User: The target is the tail terminator from an unclassified Caudoviricetes phage.

Target sequence: MSTPTAAGPFNELLAGLYATLDTGLDSAGVYDDVPERITKPYVTMGEMFSIPDNWHGGFGWDILFTTHVWTKARGFKSAVDIANEIIALLDHKRLAIDLPDSWSIVSIRFVQLQTLRDPDPEIRHVPVQFRIVIHQEV

Starting binder: HDYGEAVRQFLRRFLNAPMALILLPGGSIHVWQDGSLEYTTPDGEVERAQARDEAELFAAVVEFMELSERERRRRQ

Predicted starting complex, target first:
Amino acid sequence: MSTPTAAGPFNELLAGLYATLDTGLDSAGVYDDVPERITKPYVTMGEMFSIPDNWHGGFGWDILFTTHVWTKARGFKSAVDIANEIIALLDHKRLAIDLPDSWSIVSIRFVQLQTLRDPDPEIRHVPVQFRIVIHQEV
Amino acid sequence: HDYGEAVRQFLRRFLNAPMALILLPGGSIHVWQDGSLEYTTPDGEVERAQARDEAELFAAVVEFMELSERERRRRQ
């Protein structure tokens, strides 16, 4: 028994990443869609750039995932501190991310972060990027 | 900047892949090997572009990412 669903692991991966960040972050909440009442600092789930991953055992995806730290602060220290929490929760932590049995993370690795000034000069923005390789279980 | 460069480096890997899928808070972008791109809004509306080279590909992706951010903000 199953309901037809879209191919690929993307909703499941986003849900697993969200749950890990939601449970683990101390300094900010994580959101897909930030409710209007929620003020900075917060973390938003961002982009997934994906290509098929060529392997002999079946289907997979190579993904560049970005999550975004947003603070309202004088300087980047608080945003970078939150970014370091994200890195600690995700980098090399594939087993901490809950997924259905049909998908398995092969690797999750921190790629880079960047400190960006927003057009609003009171806002600091730090995108944090991870490379995630995920394979379908047979 | 470094964020943009990571995106560019990832898209260069696409040149040897059959397609790329970019999921954004304000929609999605499909990229095909023939250089065509389709940005789809959450409402299902589609914007199309054609890239002839790597520079045009990056520019089109950036443009659709900006459209996606405007769409996200409009919904808030």

All structures and binding effects here are computed, not measured, and may be mistaken.

The first step combines M19V and M65R. The binder's M19, on its first strand, rests against target P52 and W61, while M65, on its second helix, meets target F49. In the model, does this tighten or loosen the complex?

Expert: It loosens it greatly, leaving no reliable pose. Valine shortens the reach toward W61 and arginine brings charge beside an aromatic ring, so either could be responsible.

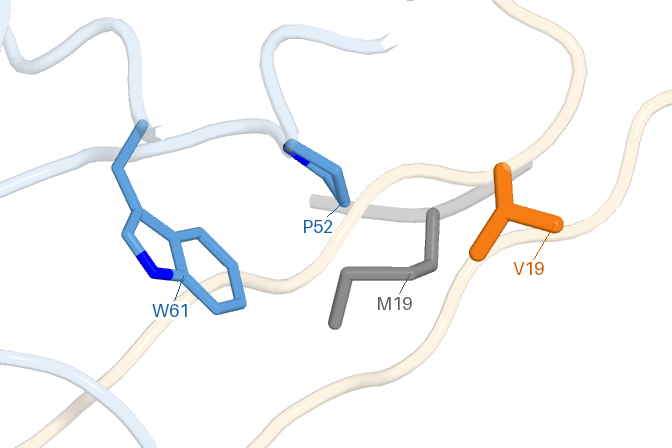
M19V beside target P52 and W61, with the old side chain gray, the new one orange and target residues blue. Dashes in these pictures mark polar contacts in a single prediction; the text follows the consensus of the predictions, so the two can differ.

User: Binder L21 touches target F10 and forms backbone hydrogen bonds with S50, while binder I22 lies against target F49. Should I expect L21K with I22L to leave binding intact, or change it?

Expert: Expect a change, much for the worse, with no dependable placement. Lysine may sit poorly against target F10, or leucine may suit the strand less than isoleucine.

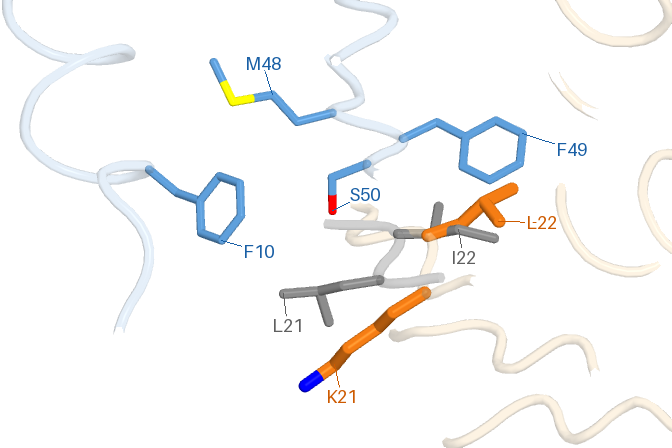
L21K and I22L with target F10, M48, F49 and S50.

User: On the same strand, L23 contacts target F10 and M48 and pairs with the M48 backbone. Is predicted binding preserved, improved or reduced following L23K?

Expert: Reduced, and the pose becomes uncertain. This hydrophobic patch probably offers nothing to compensate lysine's charge.

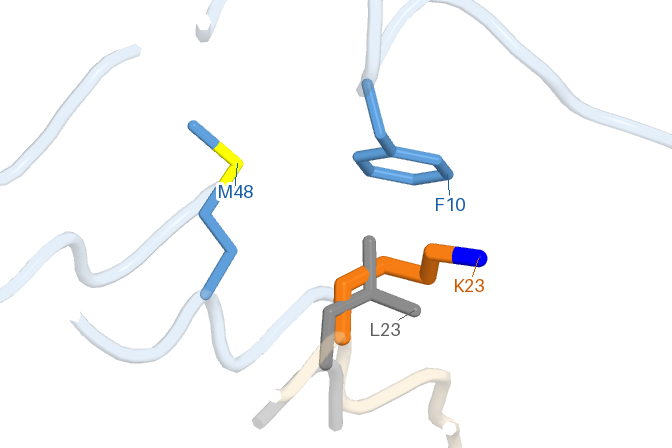
L23K near target F10 and M48.

User: The strand's A20 only grazes target S50 and I51. Does modelled binding survive A20D intact?

Expert: No, it weakens sharply, with no trustworthy pose. Aspartate favors strands poorly, and its charge may be costly so near the paired backbones.

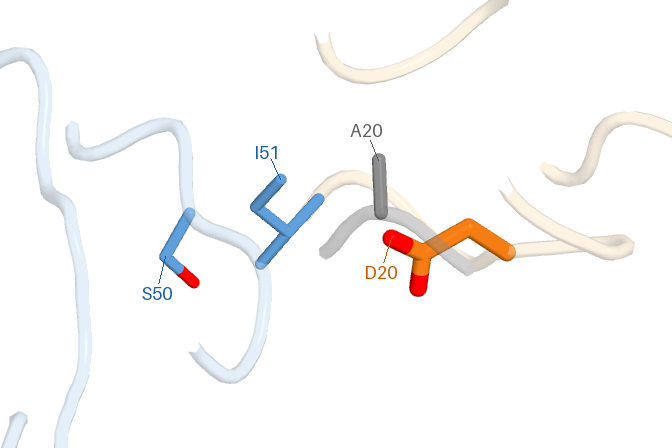
A20D beside target S50 and I51.

User: P25, in the loop after that strand, sits against target G46. Is P25L predicted to be deleterious?

Expert: Yes, strongly, and no convincing complex emerges. Proline's rigidity may shape the loop in a way that bulkier, more flexible leucine cannot.

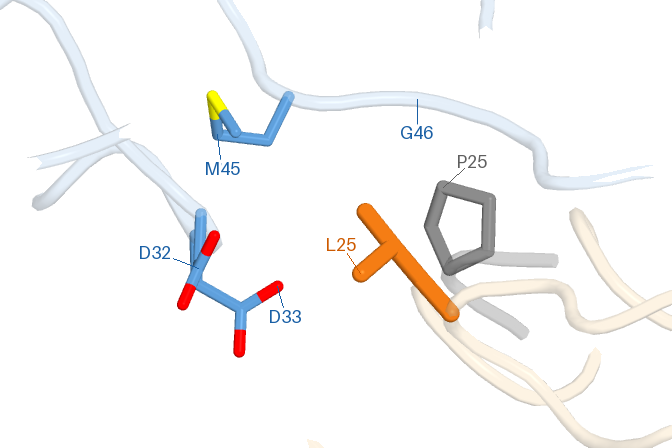
P25L with target D32, D33, M45 and G46.

User: Take binder M19, against target P52 and W61, and L23, against target F10 and M48. Is the M19E and L23V variant predicted to bind less or more avidly than the parent sequence?

Expert: More avidly, so both changes carry forward. E19 retains P52, and V23 keeps target F10 and the M48 backbone pairing. The pose shifts: binder A6 meets target F49 and binder R13 hydrogen bonds to the F49 and D62 backbones, while binder D2 and Y3 release target Q114. Strand-favoring valine may help, but neither change is isolated.

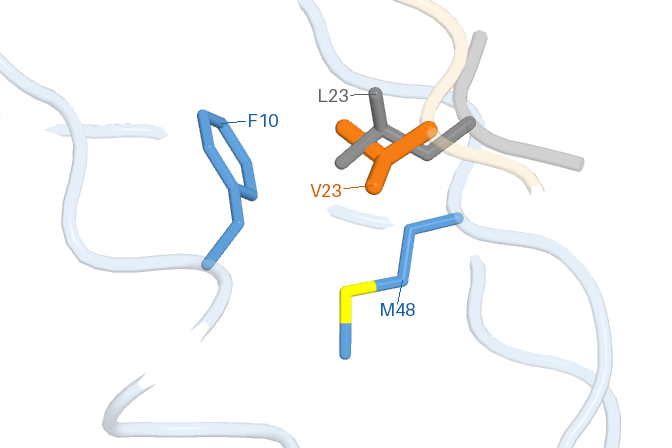
L23V near target F10 and M48.

User: The binder's loop residue A17 touches target I51. In the model, does A17Q tighten or loosen the complex?

Expert: It tightens it, and joins the parent sequence. Q17 still meets I51, though binder E19 eases off P52. The longer side chain may cover I51 better while leaving its amide in water.

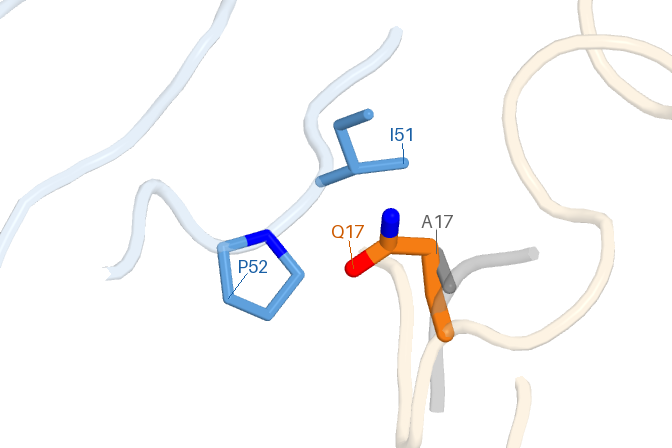
A17Q beside target I51 and P52.

User: Binder E19 now only brushes target I51 and P52, and the terminal Q76 hydrogen bonds to target D33. Should I expect E19L with Q76E to leave binding intact, or change it?

Expert: Expect a large change for the worse. L19 hardly reaches P52, and E76 has no lasting contact, perhaps repelled by D33. The pose moves, costing R13 its backbone hydrogen bonds. Either change could be the cause.

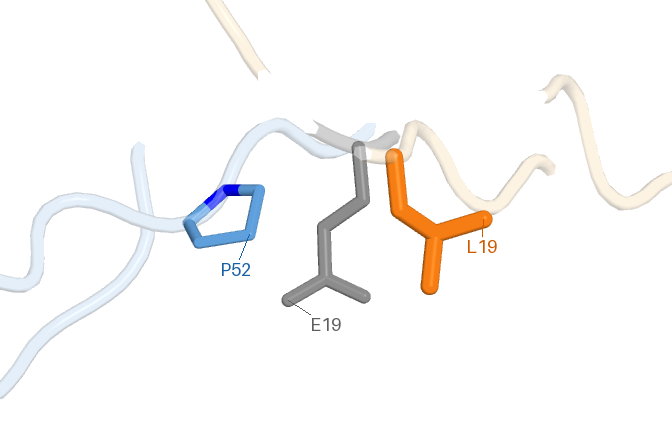
E19L near target P52.

User: The binder's own F10, on its first helix, leans on target F49, while S28, on its second strand, has no steady contact. Is predicted binding preserved, improved or reduced following F10K with S28N?

Expert: Greatly reduced, without a reliable pose. Replacing an aromatic contact with a charge is the likelier cause, though S28N may contribute.

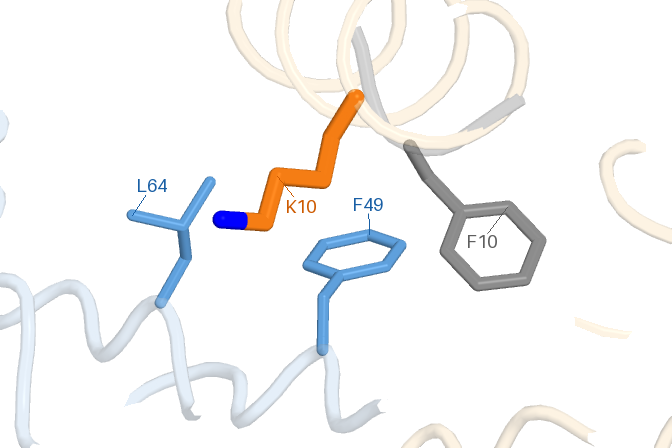
F10K, overlaid on the parent sequence's pose, with target F49 and L64.

User: At the binder's tip, H1 skims target E47, H68 and H125. Binder L21 contacts target F10 and W61 and pairs with S50. Does modelled binding survive H1Y with L21R intact?

Expert: Yes, and it improves, so both are kept. Y1 hydrogen bonds to E47 and nestles against H68, L116, H125 and P127. R21 keeps both aromatic contacts and the pairing, and adds a hydrogen bond to the backbone of target A6. Either may help: tyrosine offers a larger ring, and arginine a long hydrocarbon stem with a polar tip.

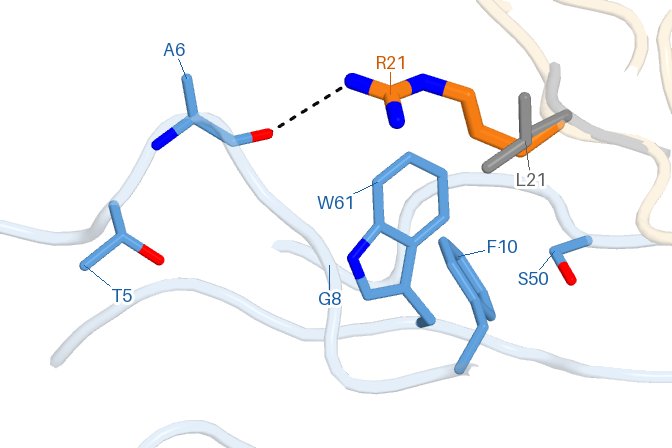
L21R among target T5, A6, G8, F10, S50 and W61.

User: Binder R13, on the first helix, touches target I51 and L64, bonds to the F49 and D62 backbones and forms a salt bridge with D62. R21 holds target A6, F10 and W61. Is R13Q with R21Q predicted to be deleterious?

Expert: Yes, severely. Q13 merely grazes I51 and R131, and Q21 keeps only its bonds to S50. Shorter, uncharged glutamine apparently cannot replace arginine at one or both sites.

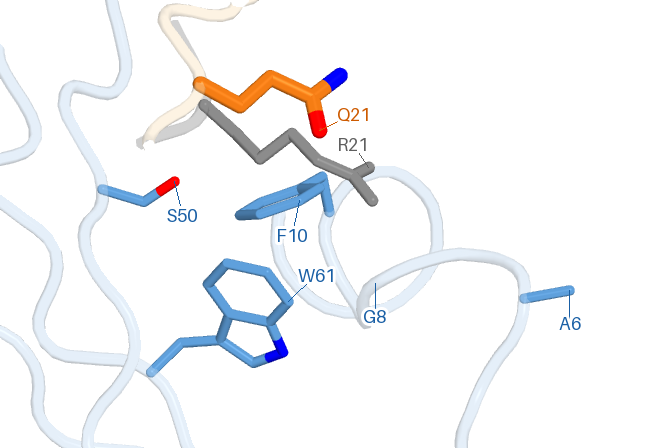
R21Q with target A6, G8, F10, S50 and W61.

User: Binder P25 now lightly touches target M45 and G46, and R72, on the second helix, forms a salt bridge with target D33. Is the P25L and R72H variant predicted to bind less or more avidly than the parent sequence?

Expert: Far less avidly. L25 reaches target D32, and H72 touches D33 without the salt bridge. That loss may matter, but P25L alone already hurt the starting design.

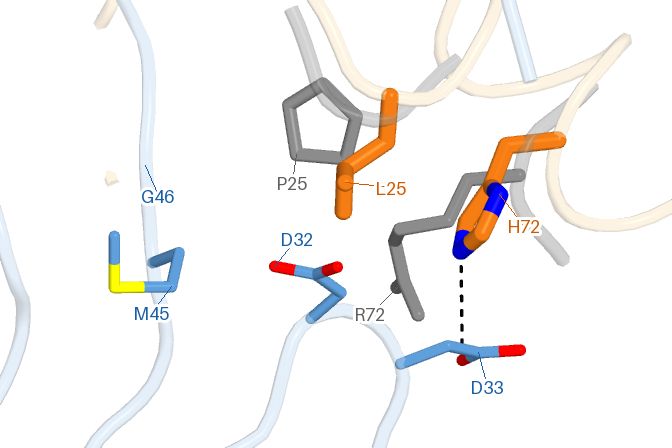
P25L and R72H with target D32, D33, M45 and G46.

User: Y3, on the binder's first helix, has no stable target contact in the parent sequence. In the model, does Y3F tighten or loosen the complex?

Expert: It loosens it considerably. F3 also makes no lasting contact, and binder Y1 loses target L116. The contacts do not explain so large an effect.

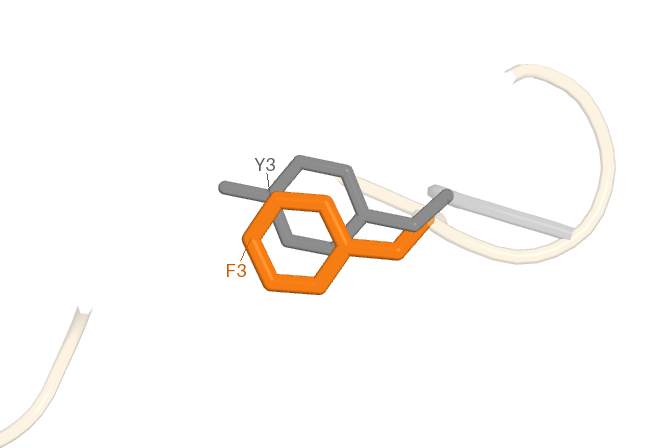
Y3F, with no target residue close enough to draw.

User: Binder A6, in that helix, rests on target F49. Should I expect A6P to leave binding intact, or change it?

Expert: Expect it to stay about intact, and the parent sequence stands. P6 still touches F49, though binder E19 loses target W61. Proline is compact, and may be tolerated this near the helix's start.

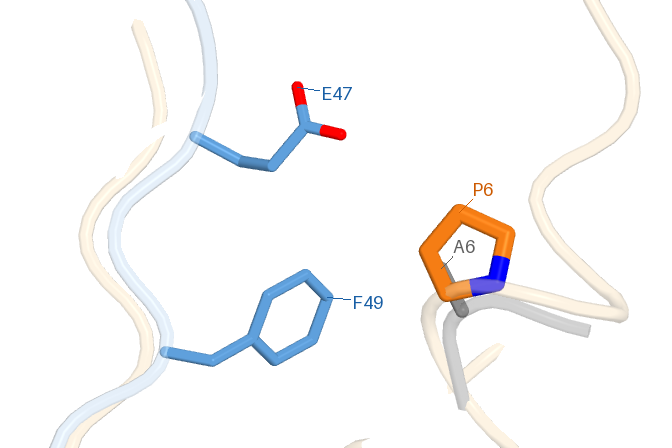
A6P beside target E47 and F49.

User: With binder A6 against target F49 and A20 grazing target S50 and I51, is predicted binding preserved, improved or reduced following A6P with A20G?

Expert: Roughly preserved, and neither is adopted. P6 keeps F49 and G20 just brushes S50. Alanine's methyl group seems to contribute little at position 20.

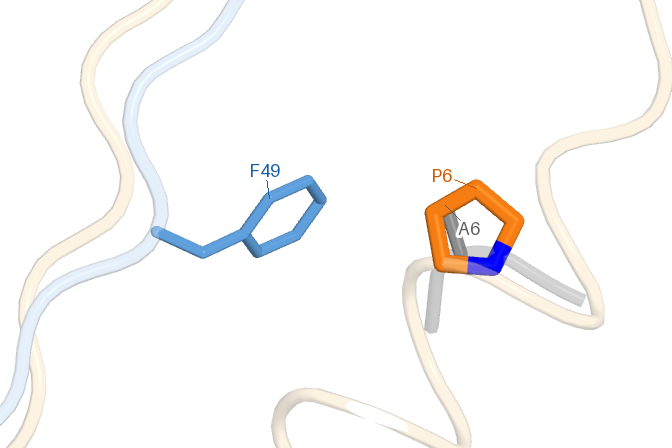
A6P near target F49.

User: The binder's loop residue L15 makes no consistent target contact. Does modelled binding survive L15A intact?

Expert: Yes, essentially intact, and the parent sequence stays. A15 is also away from the target, which probably explains the tolerance, although binder P18 and E19 slip off P52 and W61.

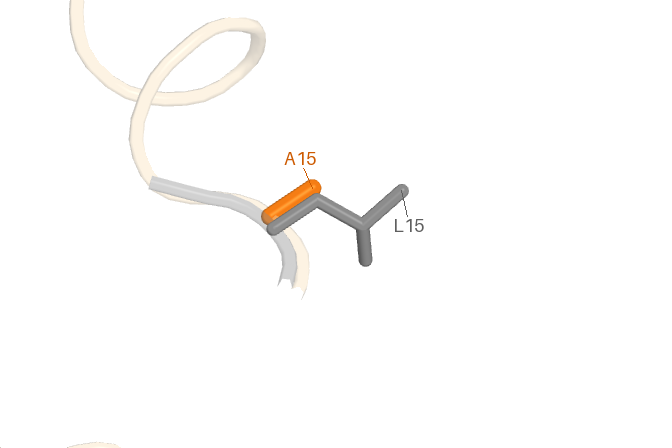
L15A, with no target residue near enough to show.

User: Which design is best overall, and what does this target want?

Expert: The best carries H1Y, A17Q, M19E, L21R and L23V, with a confidently modelled interface and far better predicted binding than the start.

Final binder: YDYGEAVRQFLRRFLNQPEARIVLPGGSIHVWQDGSLEYTTPDGEVERAQARDEAELFAAVVEFMELSERERRRRQ

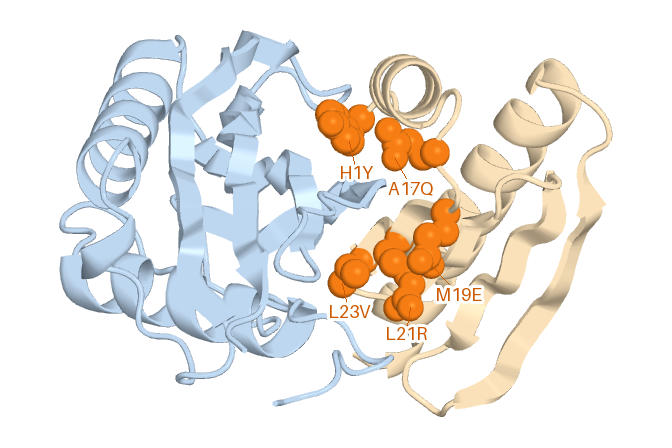
The final complex, with the target pale blue, the binder pale orange and side chains that differ from the start as orange spheres.

The predictions favor a binder strand paired with target M48 and S50 through positions 23 and 21, with valine at 23 and arginine at 21 against target F10. They favor nonpolar side chains around target F49, supplied by binder A6, F10, I22 and M65. Binder Q17 covers target I51, P18 and E19 meet P52, and Y1 lies between E47, H68 and H125. Arginines at binder positions 13 and 72 pair with target D62 and D33. Several of these preferences rest on paired changes, so their individual weight is uncertain.

The predictions argue against lysine at binder position 23, aspartate at 20, leucine at 25 and phenylalanine at 3. Less certainly, they disfavor positive charge against target F49 and shortening the interface arginines.